The target is a DUF192 domain-containing protein from Aquimonas. Its binding site combines exposed strand edges, aromatic side chains and several arginines, and we approach it with a 67-residue minibinder.

Target sequence: MSVFRYRNGSVHCARRGLLLARAAQPQGFAARARGLLGRSRLDPQEALWFDRCSAVHMFGMRMSIDLVFLRAGEVIRLCEDLRPYRFRACAGADASLELAAHQIQALGLRLGDQLEFREHENLQ

Starting binder: MAIDTSLKKENMIKHLESFIEFLEYRLENEDLDEEDRKMTELSREAAKRLLAFVKKYDVSGQDLDFD

In silico complex, binder last:
Amino acid sequence: MSVFRYRNGSVHCARRGLLLARAAQPQGFAARARGLLGRSRLDPQEALWFDRCSAVHMFGMRMSIDLVFLRAGEVIRLCEDLRPYRFRACAGADASLELAAHQIQALGLRLGDQLEFREHENLQ
Amino acid sequence: MAIDTSLKKENMIKHLESFIEFLEYRLENEDLDEEDRKMTELSREAAKRLLAFVKKYDVSGQDLDFD
Repeated sequence: MSVFRYRNGSVHCARRGLLLARAAQPQGFAARARGLLGRSRLDPQEALWFDRCSAVHMFGMRMSIDLVFLRAGEVIRLCEDLRPYRFRACAGADASLELAAHQIQALGLRLGDQLEFREHENLQ
Repeated sequence: MAIDTSLKKENMIKHLESFIEFLEYRLENEDLDEEDRKMTELSREAAKRLLAFVKKYDVSGQDLDFD
């Protein structure tokens, strides 16, 4: 049984519609602490969404990412091409979104955009 | 890698101290290959530098970029 648990879903923007088809929210300390460690690449449609997050460190990362800080779903800070061994903290943020490098520009994300994580529905 | 909670000095210190202890445990007790050892040492040093900065300055309630 894996200690790493995720809620799988997609990220949608009120202005742009579907942005990221393969998003995940790490659940619990282990999955959140791991983040993207060990990854050399992140697919353009992949993302990690972290609730209750106002700071991110890149220690031990093997690649750059794009990083978005959110407050109540609103984009309040955009960090493009964040390199390994950097740290970013955003006052007022309550969530963060980690994307492949250059995705902020590719997706046309802007300050003020309203983003929503929509969990994929499981059959039960 | 996310710091779990709002941006408070105490929470950053706790997280960084725990992360450093974990890395030190790995360096002392695990049979790390050359690449993993180097990455772990670099991570420990980077985390120590950030910890020292956070302890010295009041970083609560403001954006913080540390390179």

All structures and binding effects here are computed and would need confirming by experiment. Each variant is made from the template, the best design so far. Replacements are always in the binder, and target residues are marked as such.

## L7M+A46V

L7 contacts target A89 and makes a backbone hydrogen bond to target S54; A46 rests on target F59. Does L7M+A46V cost us any binding?

Prediction: No cost; binding holds. M7 touches target S54, A89 and A91, while V46 adds target Y85. The extra contact brings no clear benefit, so the template stays.

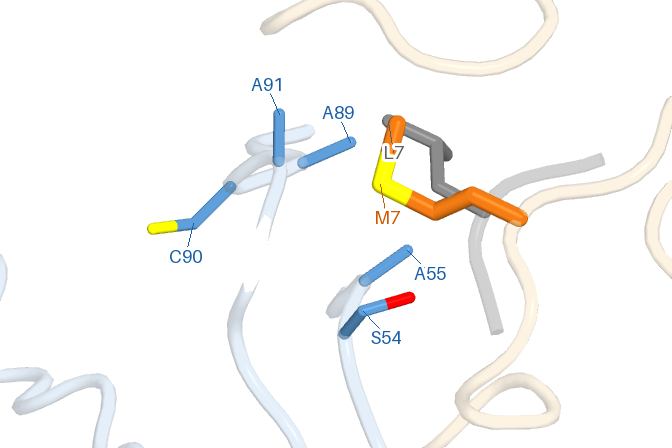
L7M beside target S54, A89 and A91, with the old side chain gray, the new one orange and target residues blue. Throughout, dashed lines are the polar contacts of just the one model drawn; the discussion ignores those that don't recur across predictions.

## D63I+F66D

D63 hydrogen-bonds to the backbone of target A91, while F66 lies against target F87 and pairs with its backbone. Does D63I+F66D compromise binding?

Prediction: Yes, binding is compromised. The binder cannot be placed reliably, so the new contacts are unknown. Putting a charge where an aromatic ring met the target may contribute.

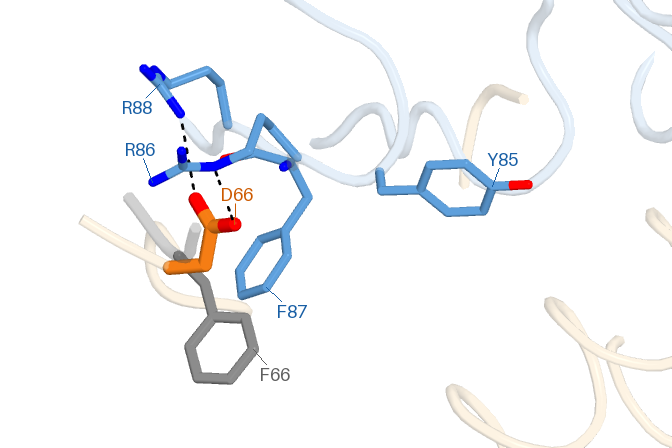
F66D near target Y85, R86 and F87.

## M39N+L64Y

M39, in the second helix, touches target G60. L64, in the strand, contacts target F87 and pairs backbones with target A89. Would M39N+L64Y tighten or loosen the grip?

Prediction: Tighten it, greatly. This becomes the template. N39 hydrogen-bonds to target Y85 and the backbone of target G60. Y64 now pairs with target F87, shifting the strand's register, meaning which residues face each other. The first helix also gains contacts with target F29 and A33. Either replacement, or both, could drive the gain.

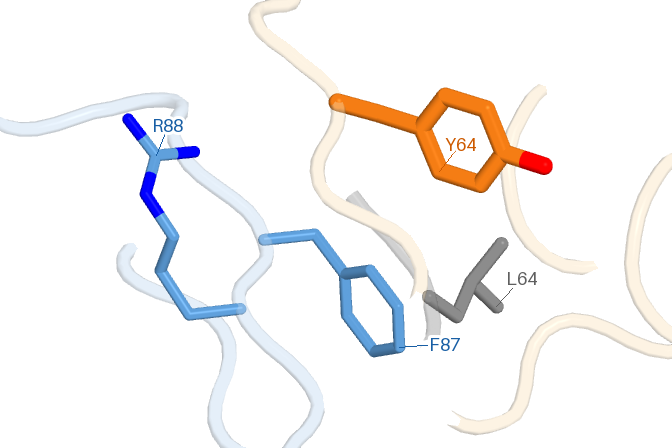
L64Y by target F87 and R88, with the old binder overlaid on the new pose.

## K8L+D65E

Loop residue K8 has no lasting target contact, while D65 forms salt bridges with target R86 and R88. Does K8L+D65E hold on more tightly?

Prediction: Seemingly not; its grip loosens sharply. No dependable bound structure emerges. Glutamate keeps the charge but may overshoot the arginines, though K8L could also be responsible.

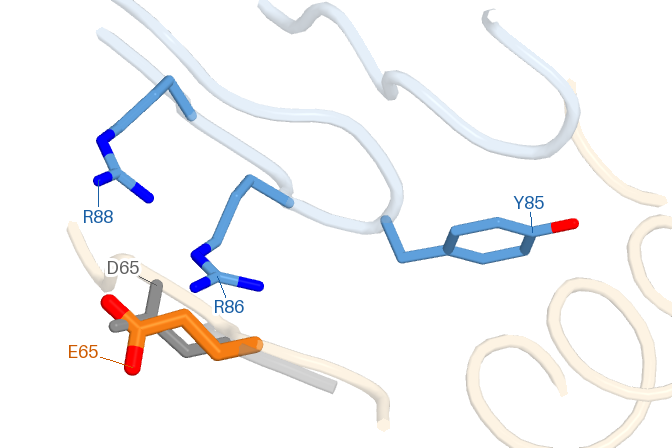
D65E near target R86 and R88.

## N39H+G61D

N39 hydrogen-bonds to target G60 and Y85, while loop residue G61 only grazes target A89, C90 and A91. What happens to binding with N39H+G61D?

Prediction: Binding increases, and both replacements join the template. H39 keeps those partners, adds a hydrogen bond to the backbone of target M61 and leans on target R62. D61 and its binder neighbor S60 both bond to the backbone of target A91. Fuller hydrogen bonding at these two loops plausibly explains the gain.

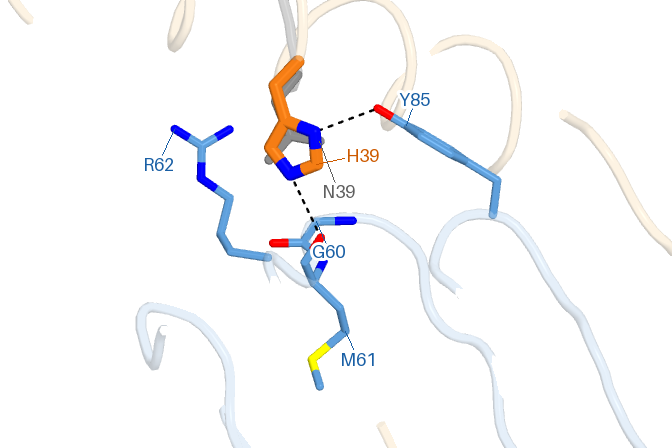
N39H among target G60, M61, R62 and Y85.

## D4N+D67P

Near opposite ends of the binder, D4 and D67 form salt bridges with target R52 and R86, respectively. D67 also touches target Y85. Verdict on D4N+D67P?

Prediction: Strongly detrimental. N4 only brushes target R32 and C53, and P67 has no consistent partner. Removing both charges probably sacrifices useful attraction to the arginines.

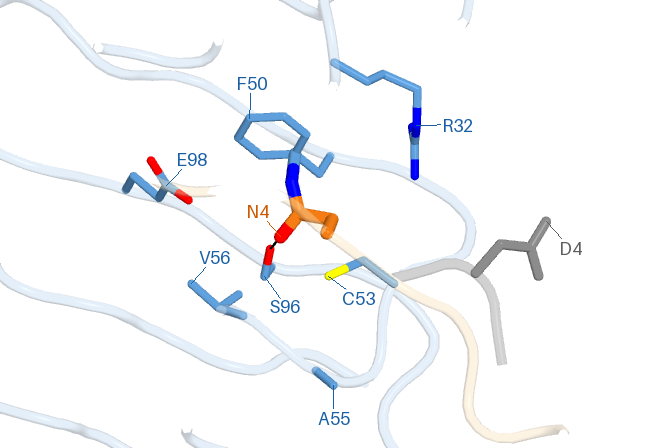
D4N near target R32 and C53, with the old binder overlaid on the new pose.

## L16F+Q62R

L16, in the first helix, skims target H57 and F59, while Q62 pairs with the backbone of target A89. Does L16F+Q62R cost us anything?

Prediction: Yes, some binding is lost. F16 presses against target H57 and F59, and R62 in the binder keeps the backbone pairing. These contacts don't explain the loss, though added positive charge may suit this site poorly.

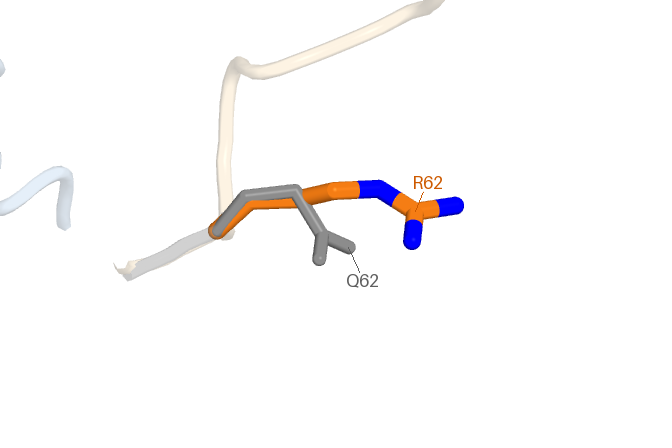
Q62R, with no target residue close enough to draw.

## D4W+K14M

D4 pairs its charge with target R52, and K14, in the first helix, lies against target F29. Does D4W+K14M compromise binding?

Prediction: Yes, it weakens binding. W4 makes only glancing contacts, M14 leaves target F29, and binder T5 loses its hydrogen bonds to target S54. Hydrophobic bulk seems a poor substitute for these interactions.

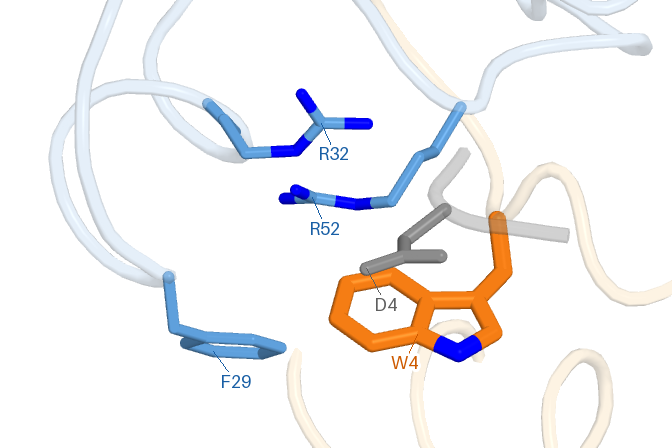
D4W near target F29, R32 and R52.

## L50W+V59H

L50, in the second helix, nestles against target F59 and F87; loop residue V59 also touches target F87. Would L50W+V59H tighten or loosen the grip?

Prediction: Loosen it, considerably. W50 meets target A33 and H57 instead, H59 disengages, and binder F19 loses target H57 and F59. Tryptophan may be too large for the original fit, and histidine too polar.

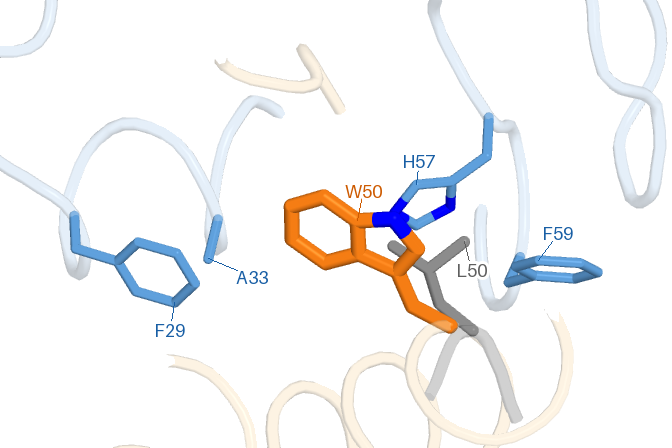
L50W near target A33, H57 and F59, with the old binder overlaid on the new pose.

## H39N+L50M

H39 spans target G60, M61, R62 and Y85, while L50 contacts target F59 and F87. Does H39N+L50M hold on more tightly?

Prediction: Seemingly not; its grip is much looser. N39 gives up target M61 and R62, while M50 keeps both phenylalanines. Asparagine served in an earlier template, so the more flexible methionine may share the blame.

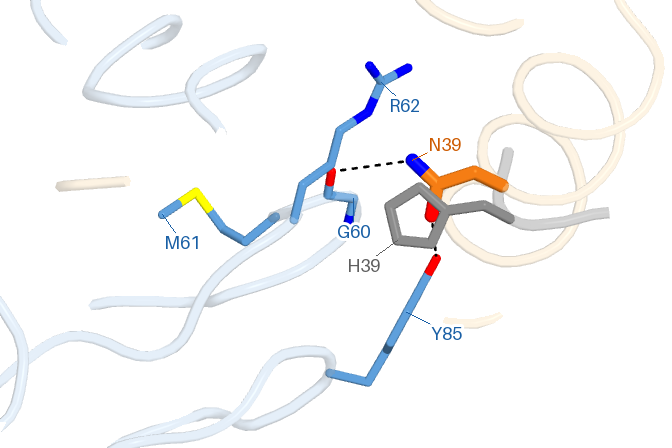
H39N among target G60, M61, R62 and Y85.

## K14N+D36E

K14 touches target F29, and D36, in the second helix, forms a salt bridge with target R62. What happens to binding with K14N+D36E?

Prediction: Binding stays about level, and the template is unchanged. N14 has no regular contact and E36 scarcely reaches target R62, suggesting that neither original interaction is essential.

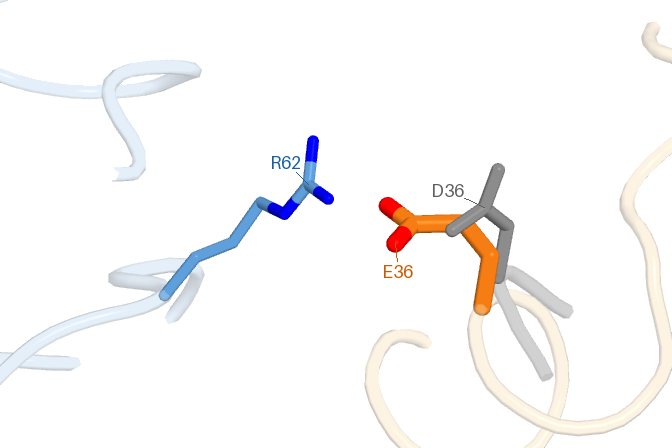
D36E beside target R62.

## F19T+S43M

F19, in the first helix, covers target H57 and F59. S43, in the second, touches target F59 and hydrogen-bonds to the backbone of target G60. Verdict on F19T+S43M?

Prediction: Highly detrimental. T19 now meets target F29, and M43 meets target F4 and R34. Removing a ring while enlarging a small polar residue probably unseats the helices.

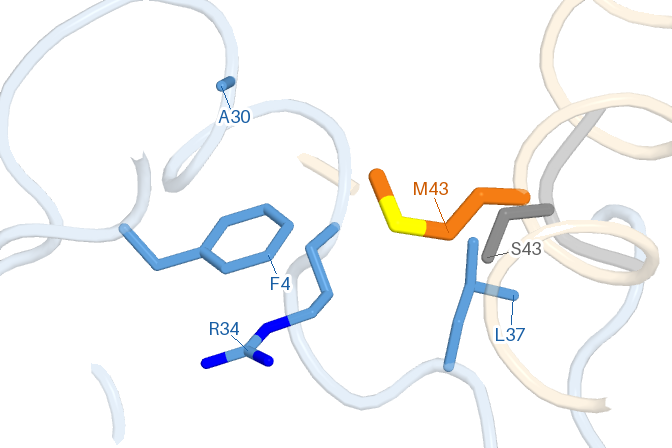
S43M near target F4 and R34, with the old binder overlaid on the new pose.

## L42K+Y64F

L42, in the second helix, rests on target Y85. Y64 contacts target F87 and bonds through its backbone to target F87 and R88. Does L42K+Y64F cost us any binding?

Prediction: No real cost; binding holds, and the template stays. Both new residues keep these contacts. Lysine's hydrocarbon stem can apparently stand in for leucine, and the tyrosine hydroxyl looks dispensable.

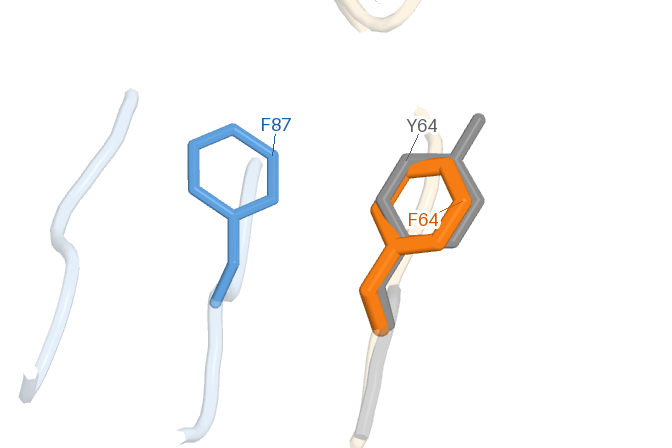
Y64F beside target F87.

## H15A+S18G

In the first helix, H15 touches target A33 and hydrogen-bonds to target H57, while S18 meets target F29. Does H15A+S18G compromise binding?

Prediction: Yes, severely. Both smaller residues merely graze target F29. The missing histidine contacts probably matter, and glycine may also destabilize the helix.

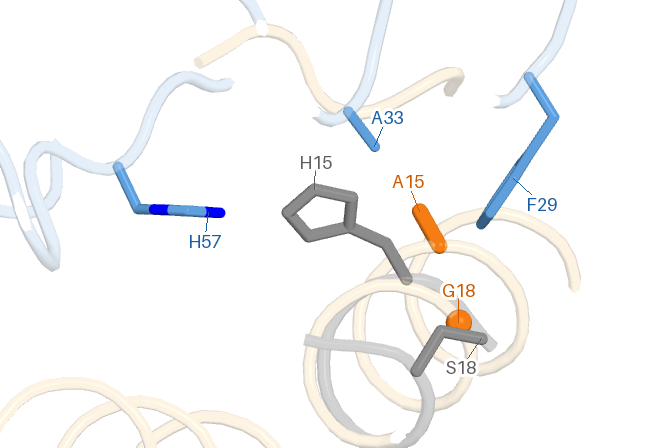
H15A+S18G near target F29, A33 and H57.

## H15N+F66L

H15 engages target A33 and H57, while F66, just past the strand, lies against target F59 and Y85. Would H15N+F66L tighten or loosen the grip?

Prediction: Loosen it, greatly. N15 only skims target F29. L66 retains target F59 and its backbone pairing but no longer nestles against target Y85, which also loses a hydrogen bond from binder H39. Asparagine's polarity and leucine's hydrophobicity seem insufficient to replace the two rings together.

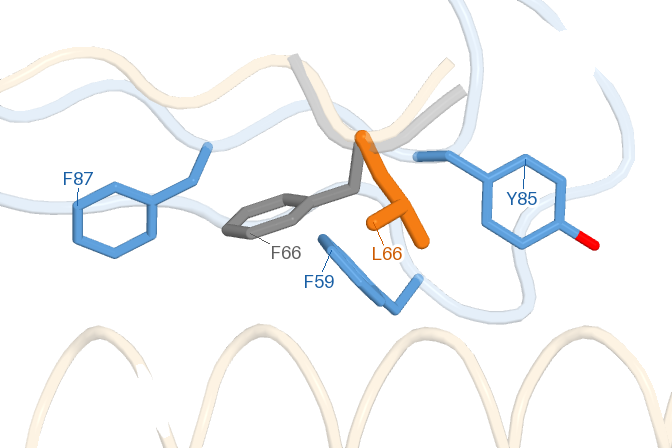
F66L among target F59, Y85 and F87.

## D61G+Y64L

D61 bonds to the backbone of target A91, and Y64 pairs with target F87. Does D61G+Y64L hold on more tightly?

Prediction: Seemingly not; its grip loosens sharply. G61 hardly reaches target A91, and L64 returns to pairing with target A89. Since both tyrosine and phenylalanine support the shifted register, a ring at position 64 probably helps hold it, though the two replacements' costs cannot be separated.

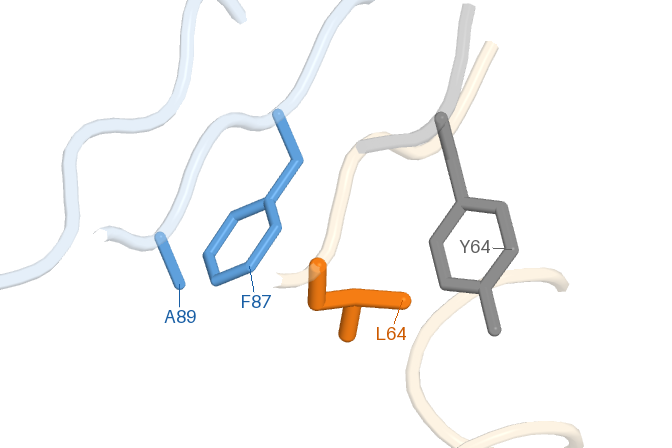
Y64L beside target F87 and A89.

## D36P+Q62V

D36 forms a salt bridge with target R62, and Q62 pairs backbones with target A89. What happens to binding with D36P+Q62V?

Prediction: Binding decreases. V62 keeps the pairing, but binder P36 and H39 both lose contact with target R62. Weakening that salt bridge was tolerated earlier, so proline may be disturbing the helix; a cost from valine remains possible.

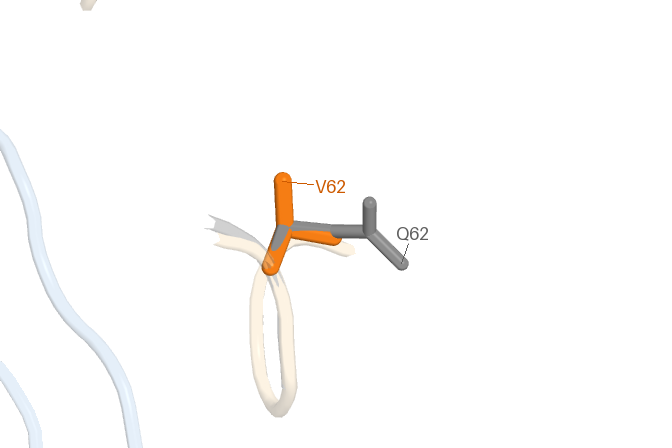
Q62V, with no target residue near enough to show.

## D4K+L50V

D4 attracts target R52, while L50 sits against target F59 and F87. Verdict on D4K+L50V?

Prediction: Very detrimental. The binder shifts, with K4 meeting target F29 and V50 contacting target H57 and F59. Charge repulsion and a shorter hydrophobic side chain could both contribute.

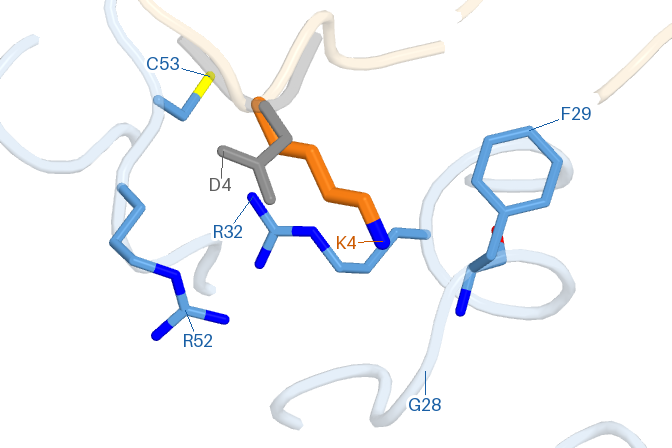
D4K near target F29, R32 and R52.

## What the target wants

The best design overall carries M39H+G61D+L64Y and is predicted to bind far better than the start, with a confidently modelled interface.

Final binder: MAIDTSLKKENMIKHLESFIEFLEYRLENEDLDEEDRKHTELSREAAKRLLAFVKKYDVSDQDYDFD

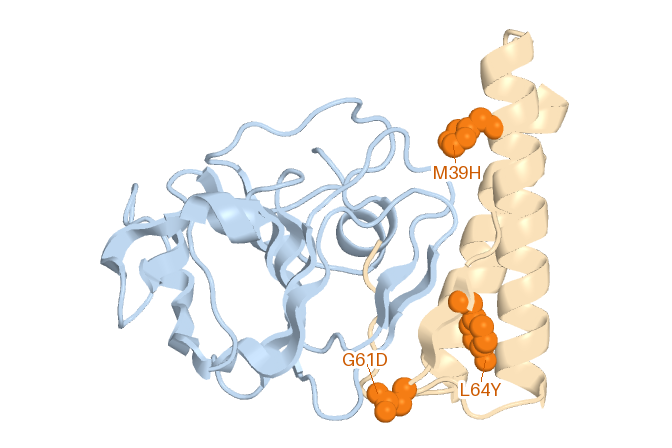
The final complex, with the target pale blue, the binder pale orange and side chains that differ from the start as orange spheres.

The predictions favor backbone pairing at both ends of the binder: its opening residues follow target R52 to H57, and its tail follows target Y85 to A91. An aromatic residue at binder position 64, tyrosine or phenylalanine, appears to set the tail's preferred register. Histidine at 39 and aspartate at 61 are favored together, both hydrogen-bonding to target loops.

Around target H57, F59 and F87, the predictions favor keeping the binder's H15, aromatic F19 and F66, small polar S43 and medium-sized L50. They also favor aspartates at 4, 63, 65 and 67, facing the target's arginines. Binder positions 7, 14, 42 and 46 look more forgiving.

The changes to avoid, by these predictions, are removing those acids, stripping rings from the interface, resizing position 50, and putting glycine or proline into the helices. Because replacements came in pairs, each position's individual role remains an inference.